# Varying a minibinder against a pyrophosphokinase

The target was 2-amino-4-hydroxy-6-hydroxymethyldihydropteridine pyrophosphokinase from Alphaproteobacteria.

Target sequence: MNNNKKIFIGVGSNLRGHMSSPNKNIDLVLYYLNYSGLRVIRKSSIYKSKPMPSGLGPSYYNRVIQIESTYSAFKILSILQNIENIFGRKRTKYRNIPRIMDLDIIDCRKELINHRLLSLPHPKINERDFVLKPLCEIEPNWVHPRNNKNIKSLLVKINRYSINKAIKVNK

Starting binder: GVLDTTFDEIDKATPEEFKKIVWQFNKKHKELLEKFGKVKEKSPEGKELSKQYDKLYPLRERARERIAGKSPEFHHELAKDAN

Backbone model:
Amino acid sequence: MNNNKKIFIGVGSNLRGHMSSPNKNIDLVLYYLNYSGLRVIRKSSIYKSKPMPSGLGPSYYNRVIQIESTYSAFKILSILQNIENIFGRKRTKYRNIPRIMDLDIIDCRKELINHRLLSLPHPKINERDFVLKPLCEIEPNWVHPRNNKNIKSLLVKINRYSINKAIKVNK
Amino acid sequence: GVLDTTFDEIDKATPEEFKKIVWQFNKKHKELLEKFGKVKEKSPEGKELSKQYDKLYPLRERARERIAGKSPEFHHELAKDAN
């Protein structure tokens, strides 16, 4: 049943990967989402931030995407994780290096889920300006489904305490 | 079965064999997660699904390192099977 409620996906990358640039990696995700039946409706600009706490290492690049789908949150998760696997993990001199591409469900139709494999809305969204800023860009009236705070108030609070502030980058 | 795949099989597969292994892992992963959405987590069915997921997870992690070294054409072929 299509309930017309919005679905938001976070897209993150901290490595260039085999596709040479974060923009190319993020754009390729849009292709794979559509191919997998997750129709892309809107996308934010890309935001750049530095790794915590030292600021050393590759920058993080983040975008928020709105998709349309009748699939369950778990089916959407499975598709996102399969897309992540397509990008693989680049061998580096650092152990346990993050994926080339991270795909997370930020909010799926305001659903509240607490499962070992899936927590919705994303449990760390209130701490992540690199998610809140791009989300606010495309959905400025977004309201957090658990605490009922609007996104602008969440951004005011996080900007006061954020150390590695995300900055919109030019395309 | 798919869950009985060894790390040696993942590491030493020819490119065509490796593509099939990754496709099978993605298919099984999708099946498991769809079933998770239909059962209670702590039920006997949910616990069995969790066991299978935990067995699949390290196999998929082993394959991911090898996927990153492949060409863009290979990644496009995998994307066709992500659904």

Every structure and binding outcome here came from computation, with nothing measured in a lab.

## Round 1: D54N and H75F

Mutating the binder with D54N and H75F brought a large predicted loss. D54, in helix 3, had formed a salt bridge with target R116. H75, in helix 4, had rested against target M19, I86 and F87 and hydrogen-bonded to the I86 backbone. The variant could not be placed reliably on the target, perhaps because asparagine lacks the charge and phenylalanine the hydrogen-bonding nitrogens.

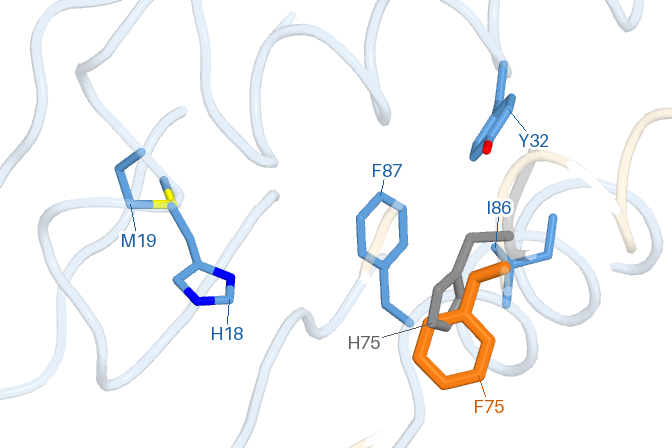
H75F, with the old side chain in gray, the new one in orange, and target residues including M19, I86 and F87 in blue. These views use one predicted model apiece and draw its polar contacts as dashes; the description keeps to bonds found in a majority of the models.

## Round 2: L33E and Y57A

The calculation strongly disfavored L33E with Y57A. L33, in helix 2, had nestled against target L77 and S78, while Y57 had only grazed target R99. No dependable complex emerged, but burying a carboxylate where a leucine had sat was a plausible cost.

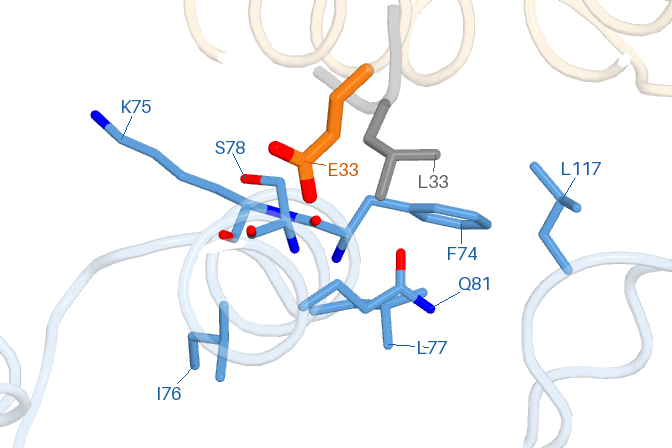
L33E laid onto the parent's pose, near target F74, L77 and S78.

## Round 3: G37L and Y53L

G37L with Y53L made a far poorer predicted binder. G37, in helix 2, had been just within reach of target F74, and Y53, in helix 3, had leaned on target L117. The new binding mode was uncertain. Leucine may have crowded the glycine's spot or been a poor substitute for the aromatic ring.

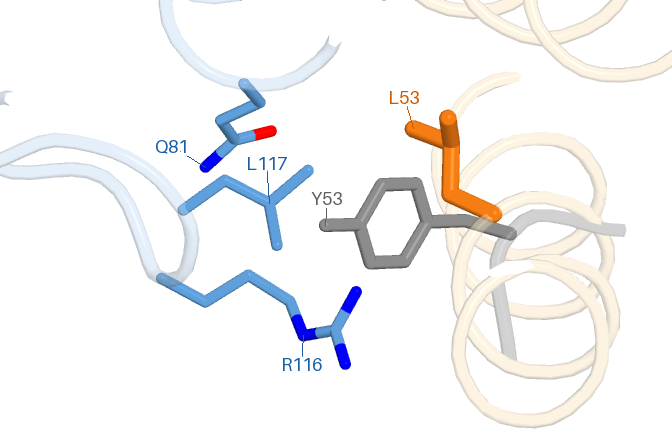
Y53L laid onto the parent's pose, with target Q81, R116 and L117.

## Round 4: L33I and E41L

A large predicted loss followed L33I and E41L. The binder's loop residue E41 had lain against target H115 and R116 and hydrogen-bonded to the R116 backbone, which a leucine side chain cannot do. Isoleucine, branching closer to the backbone than L33, may also have fitted target L77 and S78 less well. The model was too uncertain to settle either idea.

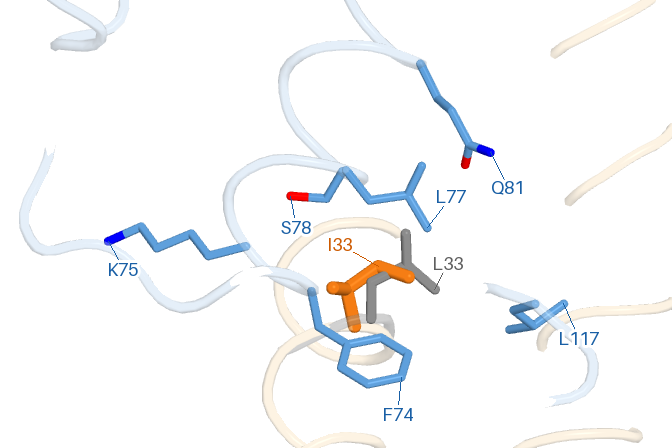
L33I laid onto the parent's pose, beside target F74, L77 and S78.

## Round 5: D54G and L78F

D54G with L78F was strongly disfavored by the calculation. Glycine removed the charge that had paired with target R116, and it tends to loosen helices. In helix 4, phenylalanine added bulk where L78 had met target I86. Either could have hurt, and the variant found no convincing position on the target.

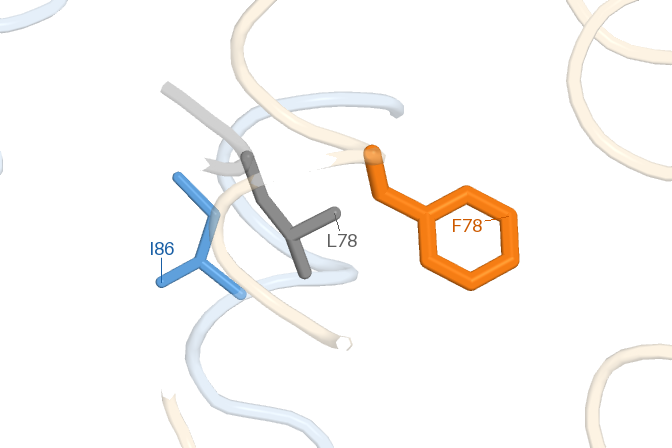
L78F next to target I86.

## Round 6: H29N and K30I

H29N and K30I, neighbors in helix 2, produced a large predicted gain. N29 kept the histidine's hydrogen bonds to target Q81 and N82 and added one to the backbone of target S78. I30 touched target S78, as the lysine had, and also reached target K75. Elsewhere, binder L33 met target F74 and binder Y53 hydrogen-bonded to target Q81, although binder R64 lost its bonds to target N85 and R89.

The compact amide may have suited this polar patch, and removing a positive charge near target K75 may have eased repulsion. Their effects could not be separated, and both entered the parent sequence.

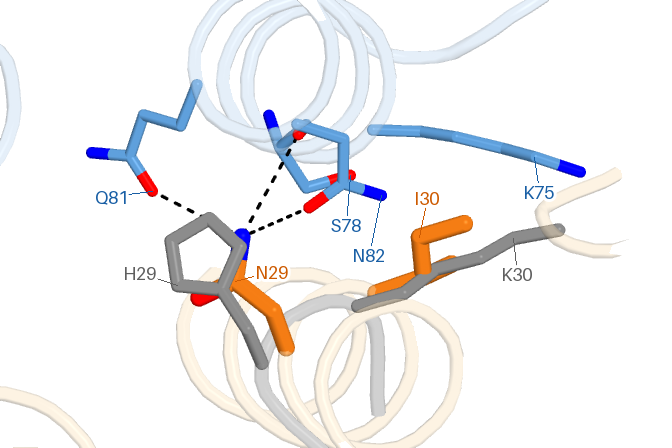
H29N and K30I facing target K75, S78, Q81 and N82.

## Round 7: R60L and I67W

Against the new parent sequence, R60L with I67W was a far poorer predicted binder. In helix 3, L60 gave up the arginine's hydrogen bond to target N82, while W67 traded packing against target N85 and I86 for a bond to the N85 backbone. Binder N26 and N29 also lost their bonds to target N82, suggesting that the surrounding polar network had been disturbed.

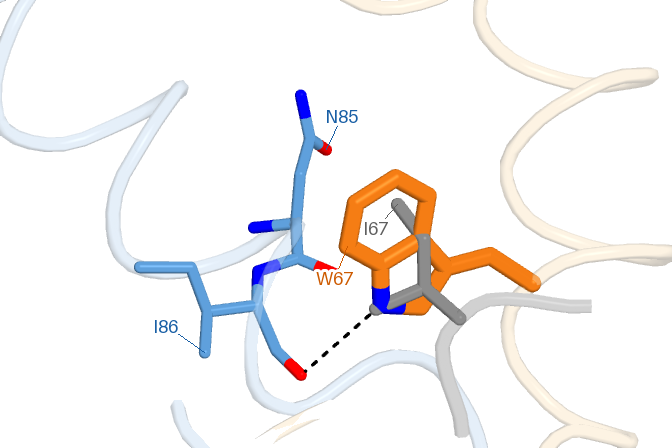
I67W beside target N85 and I86.

## Round 8: I30A and Y53R

I30A and Y53R led to a large predicted loss, and the complex could not be modelled with confidence. Alanine offered less surface than isoleucine to target K75 and S78. Arginine replaced a ring that had engaged target Q81 and L117, and its charge may have been unwelcome near target R116.

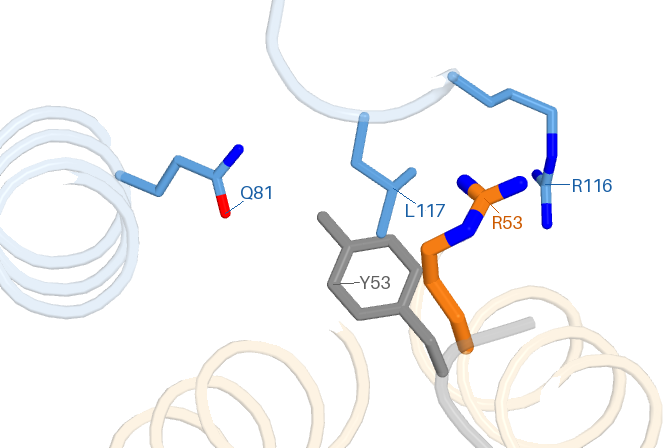
Y53R with target Q81, R116 and L117.

## Round 9: I30S and E41W

The calculation disfavored I30S with E41W. S30 exchanged the isoleucine's packing for a hydrogen bond to target N82, while binder N29 lost its bonds to target S78 and N82. W41 stayed against target H115 and R116 but no longer bonded to the R116 backbone. The contacts gained apparently did not make up for those lost.

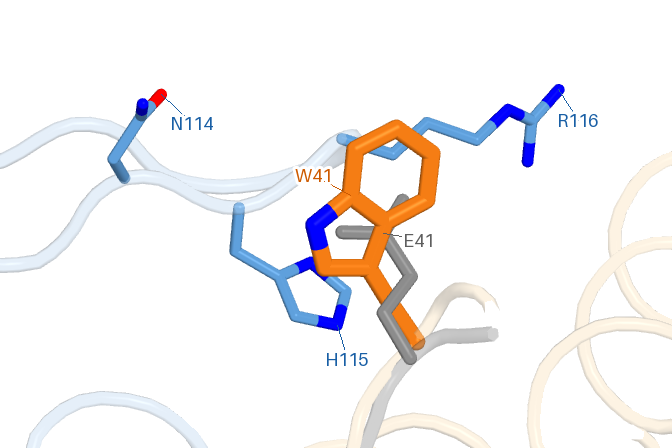
E41W alongside target N114, H115 and R116.

## Round 10: E41L and N83S

Combining E41L with N83S gave a poorer predicted binder. Like tryptophan, leucine preserved the contact with target H115 and R116 without the backbone hydrogen bond. At the binder's C-terminus, N83 had bonded to the backbone of target Y35, which the shorter serine scarcely reached. Either missing bond could have contributed.

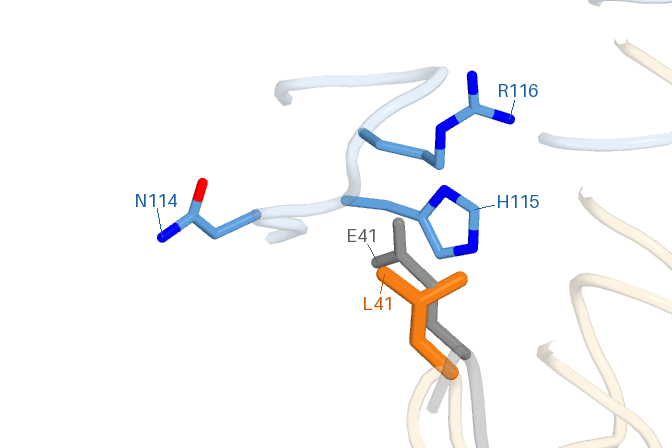
E41L near target N114, H115 and R116.

## Round 11: R60M and H75Y

R60M and H75Y came out as a predicted loss. Methionine only brushed target N82, where arginine had made a hydrogen bond. Y75 still touched target I86 but lacked the histidine's bond to that backbone and its contacts with target Y32. Together with round 7, this hinted that binder position 60 needed a hydrogen-bonding tip, though it was never changed alone.

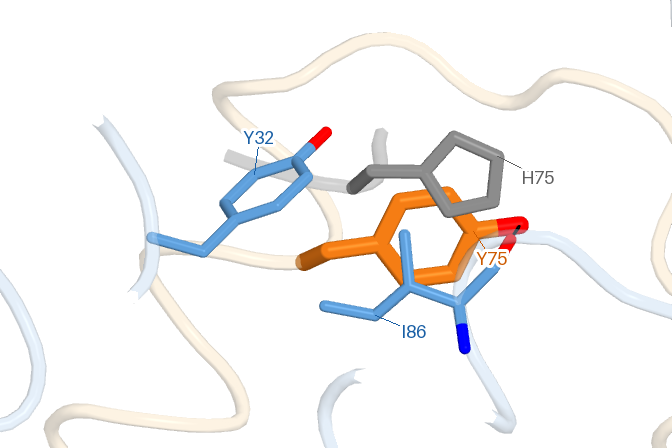
H75Y with target Y32 and I86.

## Round 12: E41Y and H76S

E41Y with H76S made a far poorer predicted binder. Tyrosine, too, lay against target H115 and R116 without the glutamate's backbone bond. In helix 4, S76 kept a hydrogen bond to target Y31 but lost the histidine's packing there and a backbone bond to target Y32. The binder's hold may thus have weakened at separate sites.

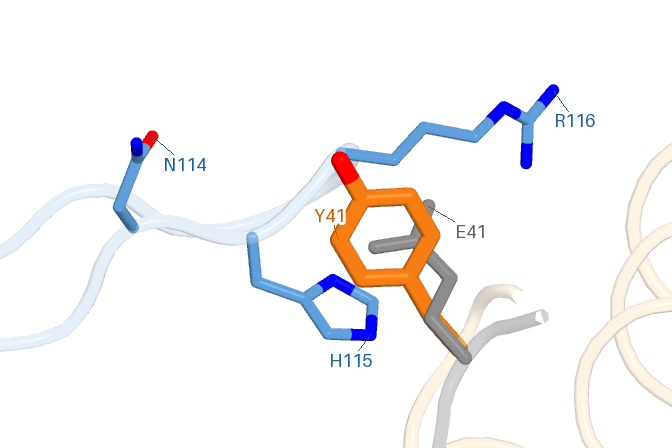
E41Y beside target N114, H115 and R116.

## Round 13: R64P and A68L

R64P with A68L was disfavored by the calculation. P64 removed a positive charge near target R89 and formed a backbone hydrogen bond with it. In the following loop, L68 reached target H18, G88, R89, K90 and I100, where alanine had made no lasting contact. However, binder N29 lost its bond to target S78, and binder R60 its bond to target N82. Proline may have distorted helix 3 enough to outweigh the added packing.

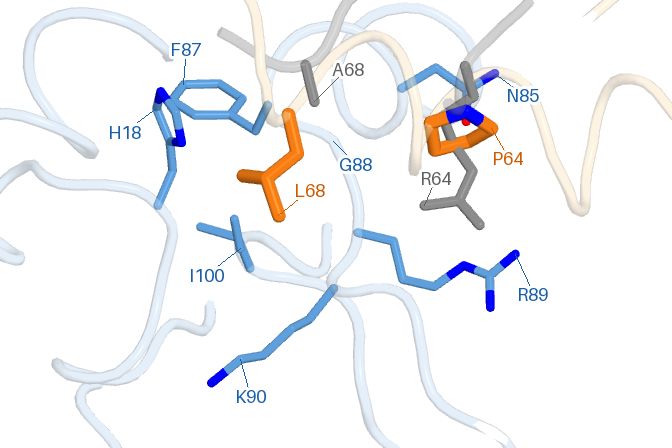
R64P and A68L among target residues including H18, N85, G88 and R89.

## Round 14: Q24A and R64A

Q24A and R64A yielded a predicted gain and joined the parent sequence. Position 24, in helix 2, had no consistent target contact before or after. A64 sat against target G88 and R89, bonding backbone to backbone with R89, and binder I67 regained contact with target G88. Alanine plausibly relieved the repulsion between arginines while, unlike proline, supporting the helix. A contribution from Q24A could not be excluded.

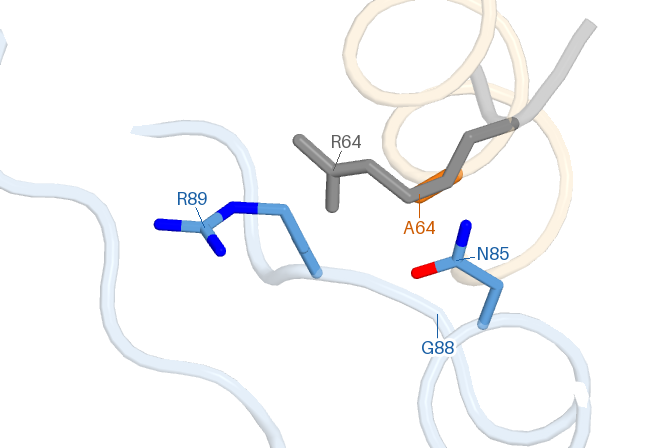
R64A with target N85, G88 and R89.

## Round 15: G37S and I67V

G37S with I67V left predicted binding about unchanged, so neither was kept. S37 made fuller contact with target F74, and V67 preserved the isoleucine's contacts with target I86 and G88. Binder H75 lost its bond to target I86 and its contact with target F87. These modest changes in size seemed to be tolerated, or else offset each other.

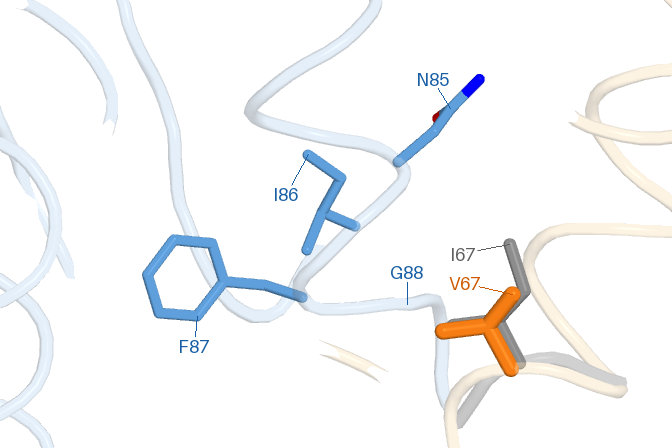
I67V near target N85, I86, F87 and G88.

## Round 16: D81S

The single mutation D81S made a better predicted binder and was kept. This helix 4 residue was peripheral, skimming target Y35 before and target N82 afterward, so its own contacts did not explain the gain. The effect may have been indirect: binder H76 settled against target Y32, and binder N83 hydrogen-bonded to target Y71 and the S36 backbone, though some contacts around target I86 to R89 disappeared.

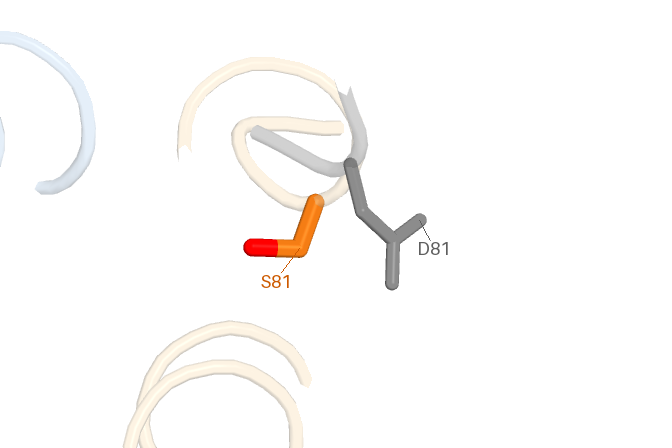
D81S, with no target residue close enough to be drawn.

## The final design

The best design carried Q24A, H29N, K30I, R64A and D81S, and was a far better predicted binder than the start.

Final sequence: GVLDTTFDEIDKATPEEFKKIVWAFNKKNIELLEKFGKVKEKSPEGKELSKQYDKLYPLRERAAERIAGKSPEFHHELAKSAN

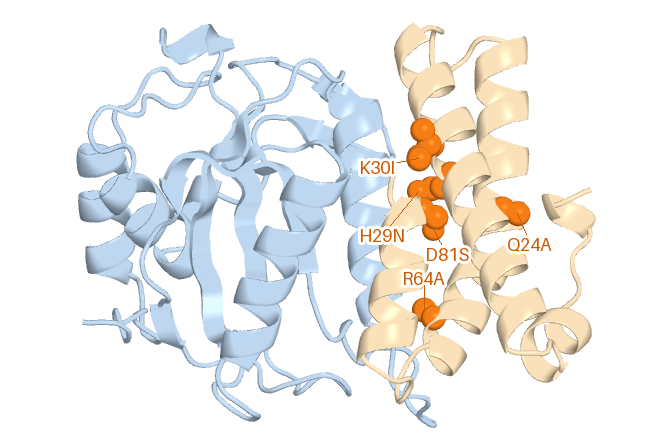
The final complex, with the target in pale blue, the binder in pale orange and the mutated side chains as orange spheres.

## What this target wants from a binder

Along the target helix from F74 to I86, the predictions favored nonpolar packing beside a polar network. Binder I30, L33, F36, I67 and L78 supplied the packing, while N26, N29, Y53 and R60 hydrogen-bonded to target Q81 or N82. The target's basic residues were met by binder acids: E34 at K75, E41 and D54 at R116, and E61 at R89 and R99. The preferred design also had a small, helix-friendly residue at binder position 64 and serine rather than aspartate at 81, with its C-terminal stretch lying against target Y32, Y35 and S36.

Most mutations came in pairs, so the cautions are tentative. The predictions disfavored variants with positive charges near target K75 or R89, hydrophobic replacements for binder E41 or R60, substitutions at binder L33, Y53, D54 or H75, or proline in helix 3. They favored keeping the hydrogen bonds around target N82 over adding contacts elsewhere.